Researcher: The target is a bacterial malonyl-[acyl-carrier protein] O-methyltransferase. The site takes in its N-terminal strand and the neighboring helices and loops, and the starting design is an 83-residue minibinder.

Target sequence: MVFKFPTEEWQRLVSPERETWQNPKELLNATNPTKEEVWADLGCGPGYFTLPLAERVKRVYAIDYDERMLDLCRYRAESMGLKNIEYVLCTEEKIPLASEEVDVSLLANLLHELVNPGAFLEEVRRITKQGGKIILIDWQPVPSPAGPPLEKRIPKEKALNLLIQMGFRHLSDLNTYPYHYFLVFENTLTRTT

Starting binder sequence: MTLEELKAAVIDLYQFFAKRRGKTMEDPDAMTIEVDGDELIVDLPKEDALMVWTFINLADPNVEVDVYQNEETGRPIFVVRKK

Modelled complex:
């Protein structure tokens, strides 16, 4: 007897049609990354955003709690000859990077998966430079061709309020993707010594 | 990609990752992978399954991957077919 292995969560990581509704080029166009910038790709997975970003910026920190995803990202990056990626194994409570290490922190399709988003967002605040940007992209609670179940999605207003309560300053709300909200925040002045 | 090319690519990935963890394809619990007719059959450790599954789908968007459980070992088995 052969038993079907449950793969529903895996299918959310890889969709052949993802570029039709979440094309990385639209992120690049909307945010205009530059060779002077250092980016963190938080929850990088196999490198869906990391790899395109690495072609545009000074350095990308590819950050994930899954060591095997980091291995896959590294394998794919090396196959493309990309040399400006640092791979960072994290937990939800600790990102092992120095404070104020990055100009931009990207949370794409990650917030809805966090058990304790507050603890993780405190680390995001710490690693992001003062005046740096936080980009939050996650699923709208609307029907879509892919993504997590609707009940697991975090409504835009709840995500916005969470980050404002954490002290991030909301800069803009972009309509880049049809099934995702795209919020840009500024990392506010950190408390000095 | 042909199934033989996909097999070679998966082996290259697995060896890349295995070296970093001190493993080889010769270990008794290593991934096994072979082309059988119009199917690529992969039997591998559960902890490696998501990485390899993800890679296969990214490497060739024109494949379908069915995933089963080996009744003797409990390990996932991938059956990969061209669409």
């Amino acid at each position: 007897m052969v038993f079907k292995f449950p793969t529903e969560e895996w299918q959310r990581l890889v969709s052949p049609e993802r570029e039709t509704w979440q094309n990385p080029k639209e992120l690049l166009n909307a945010t205009n990354p530059t060779k002077e910038e250092v980016w963190a790709d938080l929850g990088c997975g196999p490198g869906y955003f990391t790899l395109p970003l690495a072609e545009r910026v000074k350095r990308v920190y590819a950050i994930d709690y899954d060591e095997r995803m980091l291995d896959l990202c590294r394998y794919r990056a090396e196959s493309m000859g990309l040399k400006n990626i640092e791979y960072v194994l994290c937990t939800e409570e600790k990102i092992p990077l120095a404070s104020e290490e990055v100009d931009v922190s990207l949370l794409a399709n990650l917030l809805h998966e966090l058990v304790n988003p507050g603890a993780f967002l405190e680390e995001v605040r710490r690693i992001t430079k003062q005046g740096g940007k936080i980009i939050l992209i996650d699923w709208q609670p609307v029907p879509s061709p892919a993504g997590p179940p609707l009940e697991k999605r975090i409504p835009k207003e709840k995500a916005l309020n969470l980050l404002i309560q954490m002290g991030f300053r909301h800069l803009s709300d972009l309509n880049t993707y049809p099934y995702h909200y795209f919020l840009v925040f500024e990392n506010t002045l950190t408390r000095t010594t | 990609m042909t199934l033989e090319e996909l097999k070679a690519a998966v082996i290259d990935l697995y060896q890349f990752f295995a070296k970093r963890r001190g493993k080889t394809m010769e270990d008794p619990d290593a991934m096994t992978i072979e082309v059988d007719g119009d199917e690529l059959i992969v039997d591998l450790p559960k902890e490696d399954a998501l990485m390899v599954w993800t890679f296969i789908n990214l490497a060739d968007p024109n494949v379908e991957v069915d995933v089963y459980q080996n009744e003797e070992t409990g390990r996932p088995i991938f059956v990969v077919r061209k669409k």

Modeller: All the structures and binding effects we discuss are computed predictions, not experimental findings. Each mutant is compared with the reference, the best design so far, and every substitution is in the binder.

Researcher: In helix 1, D12 lies against the target's Y75 and hydrogen-bonds to it. What does D12->I do?

Modeller: It is predicted to be strongly deleterious. Isoleucine only grazes Y75, and the binder's L13 and A49 lose touch with target L72 and W10, respectively. The missing hydrogen bond is a likely cause, since a hydrocarbon side chain cannot replace the carboxylate as an acceptor.

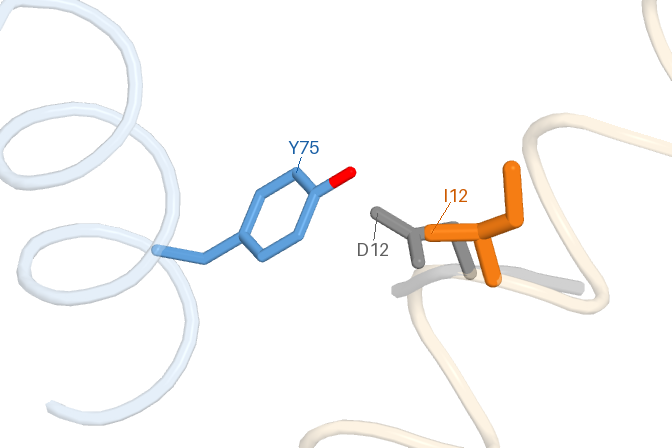
D12->I beside target Y75, with the old side chain in gray, the new one in orange and the target residue in blue. In every panel, a dashed line is a polar contact in that particular model; the description keeps to bonds found in a majority of the models.

Researcher: A9, in the same helix, just brushes target Y75. How does A9->M fare?

Modeller: The prediction is neutral. Methionine still only skims Y75, so its extra length seems to add nothing. Binder R21 also loses contact with target R68.

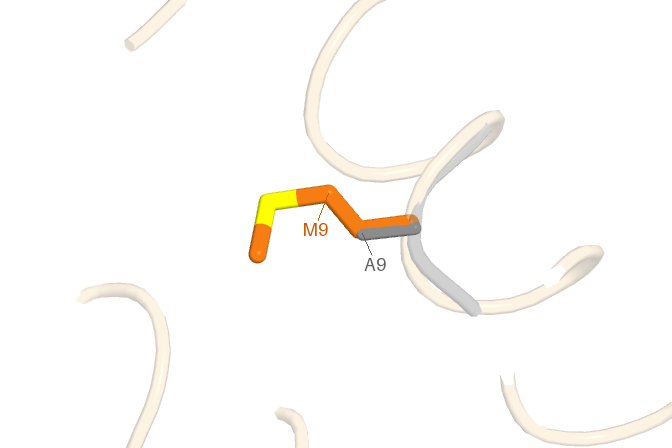
A9->M, with no target residue near enough to draw.

Researcher: In helix 2, N57 rests against target V14. What about N57->G?

Modeller: That mutant underperforms in silico. Glycine hardly reaches V14, and target R68 loses its salt bridge to binder D48 and its packing with binder R21 and E47. Glycine's flexibility may loosen the helix carrying E47 and D48.

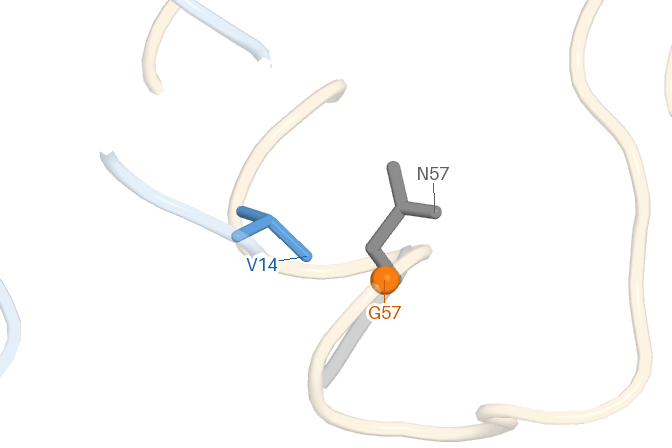
N57->G beside target V14.

Researcher: L13 in helix 1 sits against target L72 and Y75. What happens with L13->I?

Modeller: It is computed to be highly unfavorable. Isoleucine keeps Y75 but loses L72, which binder F17 now touches. Binder R20 stops packing against target R74, and binder R21 loses both target R68 and its salt bridge to target D71. Branching close to the backbone may shift how the helix sits.

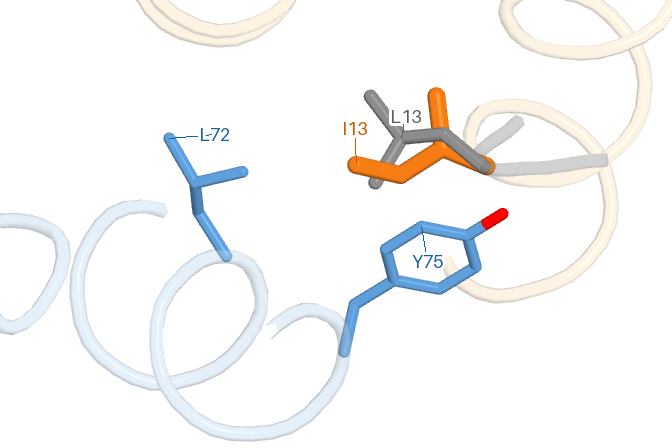
L13->I with target L72 and Y75.

Researcher: Further along helix 1, F16 contacts target R74, Y75 and E78. What is the result of F16->E?

Modeller: It is predicted to be tolerated, with no real gain, so the reference stays. Glutamate makes no lasting target contact, and binder R21 parts from target R68. The contacts do not explain why losing the ring costs so little.

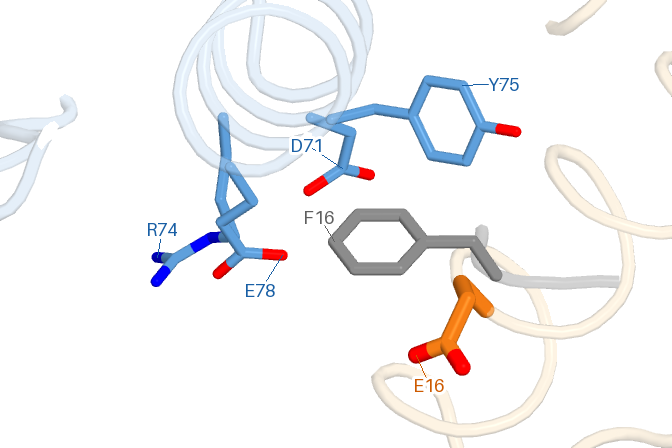
F16->E with target D71, R74, Y75 and E78.

Researcher: M51 in helix 2 touches target R68 and L72. How does M51->W compare?

Modeller: It is inferior by the score. Tryptophan keeps R68 but loses L72. Binder R21 also loses R68, while binder E71 gains a backbone hydrogen bond to target M1. A rigid indole probably cannot follow the surface as flexible methionine does.

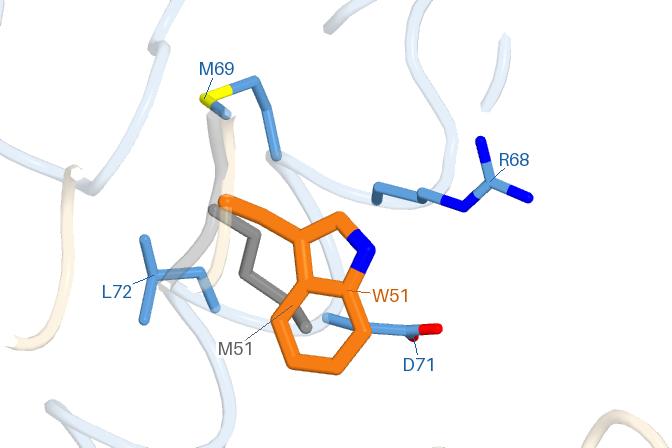
M51->W with target R68, M69, D71 and L72.

Researcher: V67 in strand 3 pairs its backbone with target F5 and lies against F5 and T7. What does V67->N do?

Modeller: The substitution is predicted to be damaging. Asparagine preserves those contacts and adds a hydrogen bond to T7. Binder L50 and W53 pick up target R68 and T7, respectively, while binder L13 and R21 lose target L72 and R68. Burying a polar amide may cost more than the new bond repays.

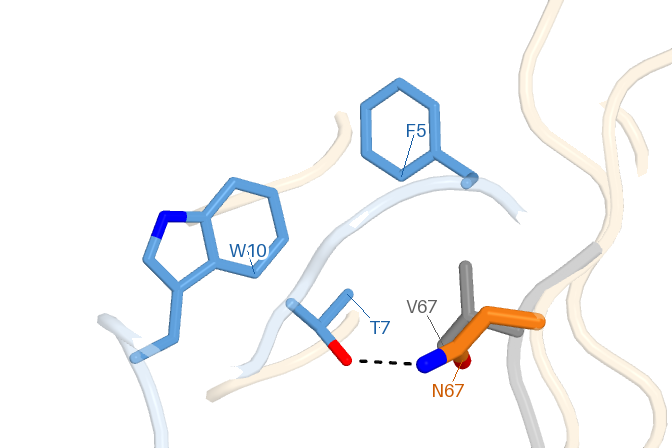
V67->N with target F5, T7 and W10.

Researcher: Its strand neighbor D66 forms a salt bridge with target K4. And D66->E?

Modeller: The mutant is level with the reference by the score. Glutamate keeps the bridge, suggesting that either length of acid serves. Binder R21 again loses target R68.

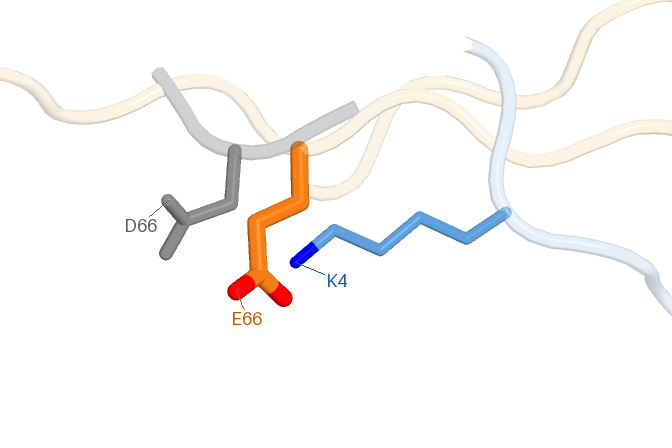
D66->E beside target K4.

Researcher: K7 in helix 1 has no persistent contact with the target. What comes of K7->A?

Modeller: It is predicted to be beneficial, and this mutant becomes the reference. Alanine does not engage the target either, so contacts do not explain the gain, though it may stabilize the helix. Binder R21 loses target R68 here too, which makes that loss a poor guide to outcomes.

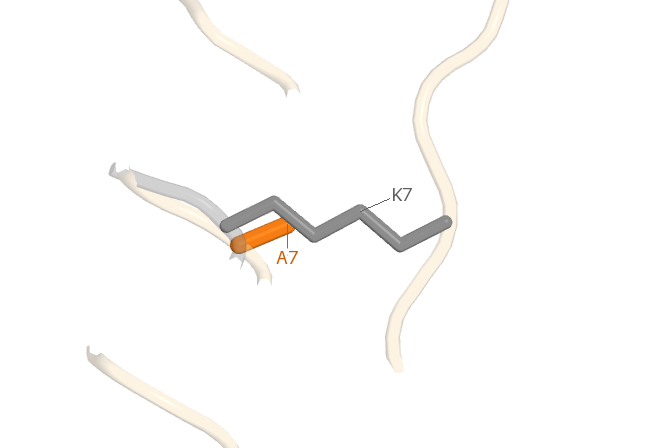
K7->A, with no target residue within drawing range.

Researcher: P76 in strand 4 leans on target F5. How does P76->I do on the new reference?

Modeller: It outperforms the reference in silico and is carried forward with K7->A. Isoleucine still meets F5. Binder E71 gains a backbone hydrogen bond to target M1, while binder R21 loses its bridge to target D71. Isoleucine suits a strand better than proline, so it may steady the sheet that meets the target's N terminus.

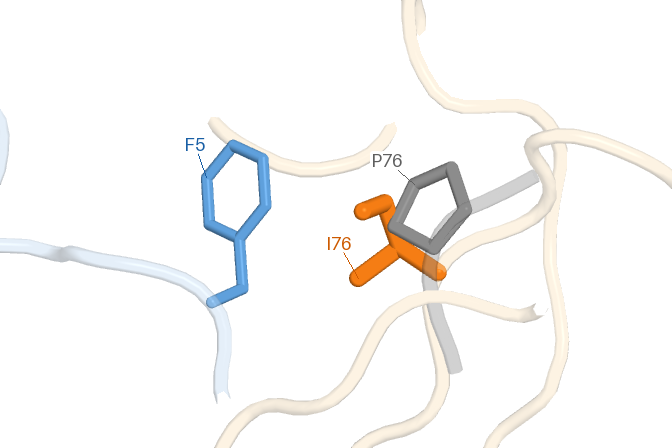
P76->I beside target F5.

Researcher: Back at binder L13, against target L72 and Y75, what does L13->M give?

Modeller: It is predicted to be neutral, and leucine stays. Methionine holds Y75 but not L72, while binder R21 gains packing with target E67 and recovers its bridge to target D71. These changes may offset one another, or may simply matter little.

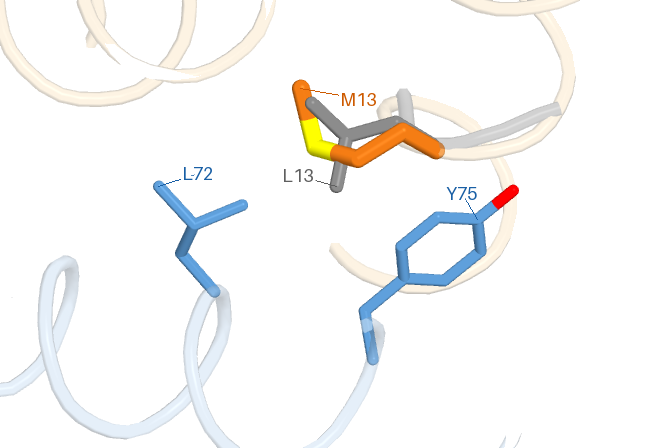
L13->M with target L72 and Y75.

Researcher: A18 in helix 1 makes no consistent target contact. What about A18->L?

Modeller: This one is computed to be favorable and joins the reference. Leucine has no regular target partner either, but the bridge from binder R21 to target D71 returns. The previous mutant restores that bridge without benefit, so it is an incomplete explanation. Better packing within the binder is a possibility.

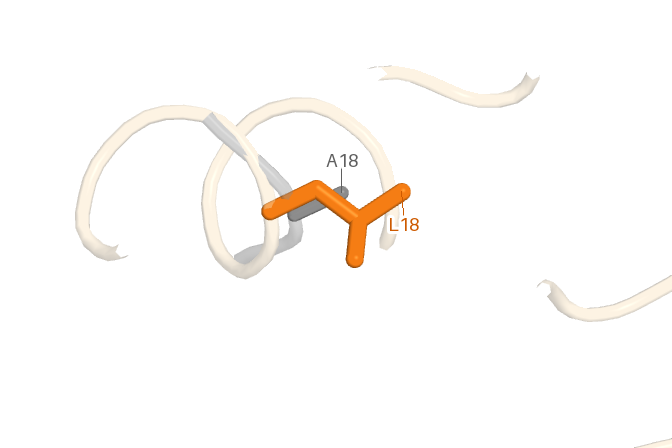
A18->L, with no target residue close enough to show.

Researcher: Q69 in strand 3 shares a backbone hydrogen bond with target F3 and lies against F3 and F5. How does Q69->E fare?

Modeller: By the score it is about equal, so it is not kept. The backbone bond survives, the packing against both rings goes, and binder Y68 and I77 gain contact with target V2. Strand pairing seems to matter more here than the side chain.

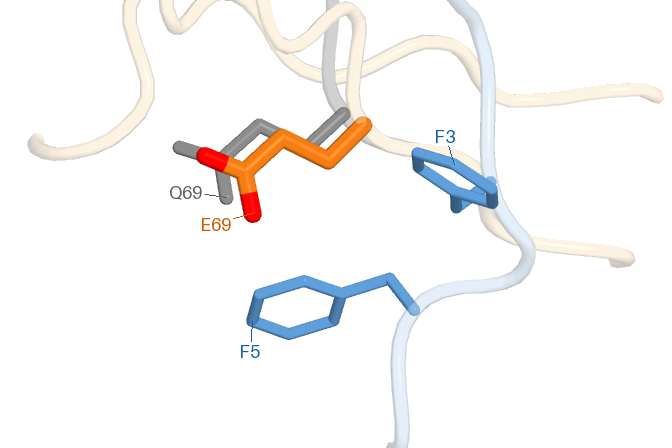
Q69->E with target F3 and F5.

Researcher: With A18->L in place, binder L13 still touches target L72 and Y75. What does L13->M do in this setting?

Modeller: Again it is predicted to be neutral. This time methionine reaches both residues, apparently standing in for leucine without adding anything.

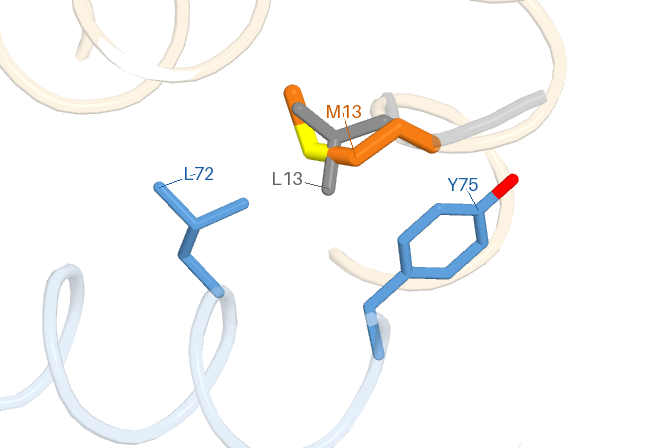
L13->M shown alongside target L72 and Y75.

Researcher: And L13->F, at that same spot against target L72 and Y75?

Modeller: Phenylalanine is predicted to be tolerated, leaving the reference unchanged. It maintains both contacts, which suggests that this patch has room for a larger nonpolar group.

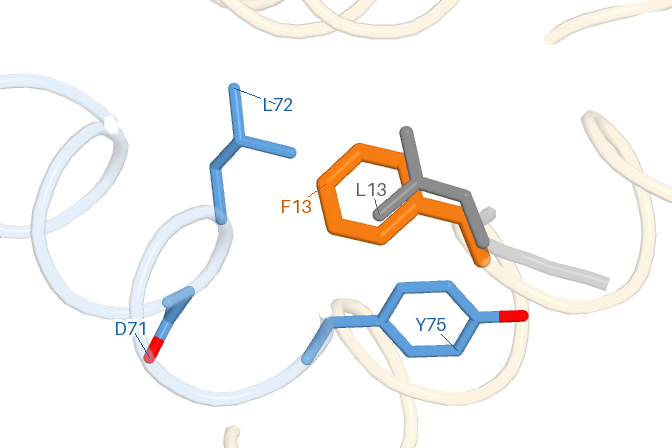
L13->F with target D71, L72 and Y75.

Researcher: Binder F16 still spans target R74, Y75 and E78. What happens with F16->L?

Modeller: The mutant underperforms in silico. Leucine retains only Y75. Reduced coverage alone cannot be the reason, since glutamate loses even more and is neutral, albeit on an earlier reference. The contacts leave that difference unexplained.

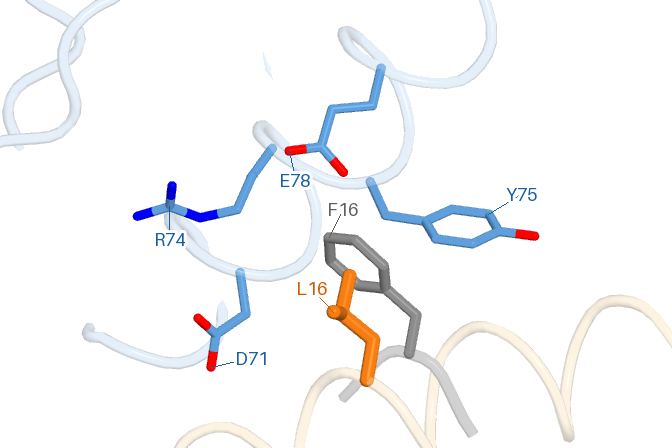
F16->L with target D71, R74, Y75 and E78.

Researcher: Binder Q69 pairs with the backbone of target F3 and touches F3 and F5. How about Q69->W?

Modeller: The computed effect is neutral, so glutamine stays. Tryptophan preserves all those contacts, and binder Y68 and I77 again reach target V2. As with glutamate, the backbone seems to be what counts.

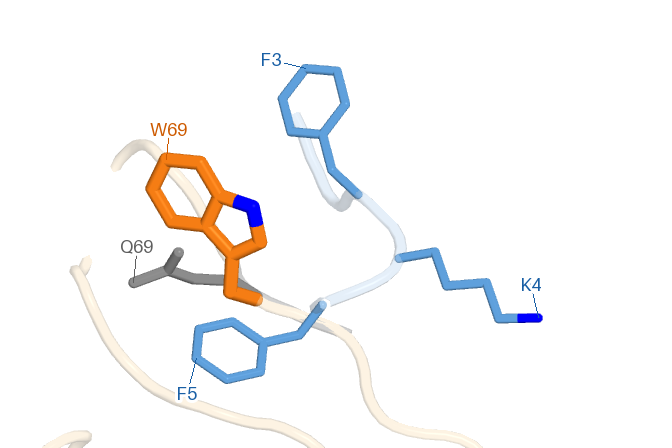
Q69->W with target F3, K4 and F5.

Researcher: What does L13->Y do, where the leucine meets target L72 and Y75?

Modeller: It is predicted to be deleterious. Tyrosine keeps both contacts, but its neighbors rearrange. Binder D12 stops packing against Y75, and binder F16 leaves target R74 and E78. F16 and binder R20 now press against target D71, and binder M51 reaches target M69. Since phenylalanine is tolerated, the added hydroxyl is probably what fits poorly.

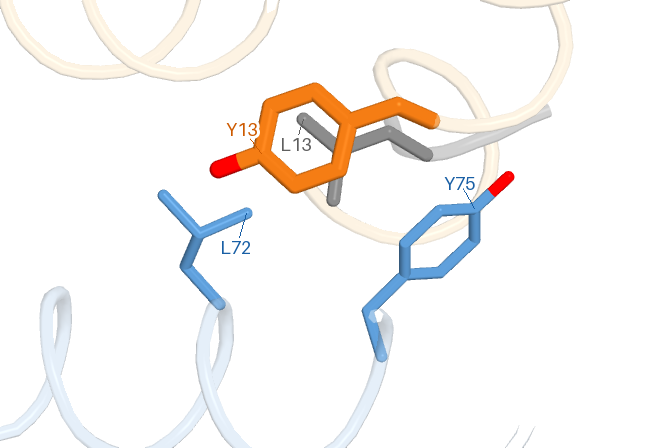
L13->Y with target L72 and Y75.

Researcher: Which design is best overall?

Modeller: The one carrying K7->A/A18->L/P76->I. It is far superior to the start by the score, and its interface is predicted with confidence.

Its sequence is: MTLEELAAAVIDLYQFFLKRRGKTMEDPDAMTIEVDGDELIVDLPKEDALMVWTFINLADPNVEVDVYQNEETGRIIFVVRKK

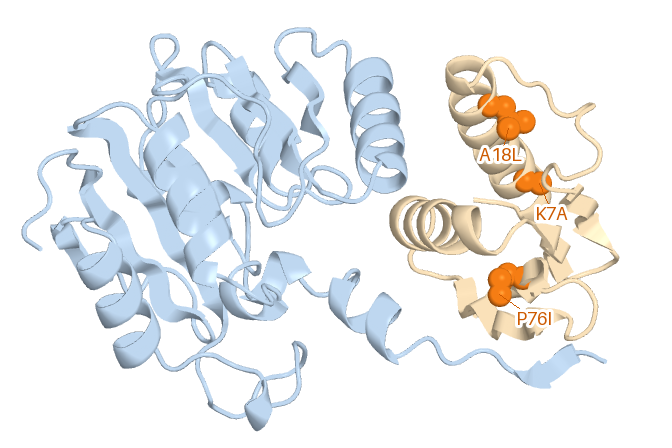
The whole final complex, with the target in pale blue, the binder in pale orange and the side chains of K7->A/A18->L/P76->I as orange spheres.

Researcher: So what does this target want from a binder?

Modeller: The predictions favor nonpolar cover for target L72 and Y75, supplied by binder L13, M51 and F55, with polar partners around it. Binder D12 hydrogen-bonds to Y75, binder R20 and R21 pair with target D71, and binder D48 pairs with target R68. Position 13 accepts leucine, methionine or phenylalanine, while position 16 accepts phenylalanine or glutamate. Binder L50, W53 and F78 cover target W10, though no mutant tests them.

Along the target's N terminus, the predictions favor backbone pairing through binder V67, Q69 and E71, with nonpolar, strand-friendly side chains at 67 and 76 near target F5. Position 69 is permissive, and 66 takes either acid. Away from direct contact, alanine at 7 and leucine at 18 are favored, perhaps because they support the fold.

In the binder, the predictions argue against isoleucine at 12 or 13 above all, and also against tyrosine at 13, leucine at 16, tryptophan at 51, glycine at 57 and asparagine at 67.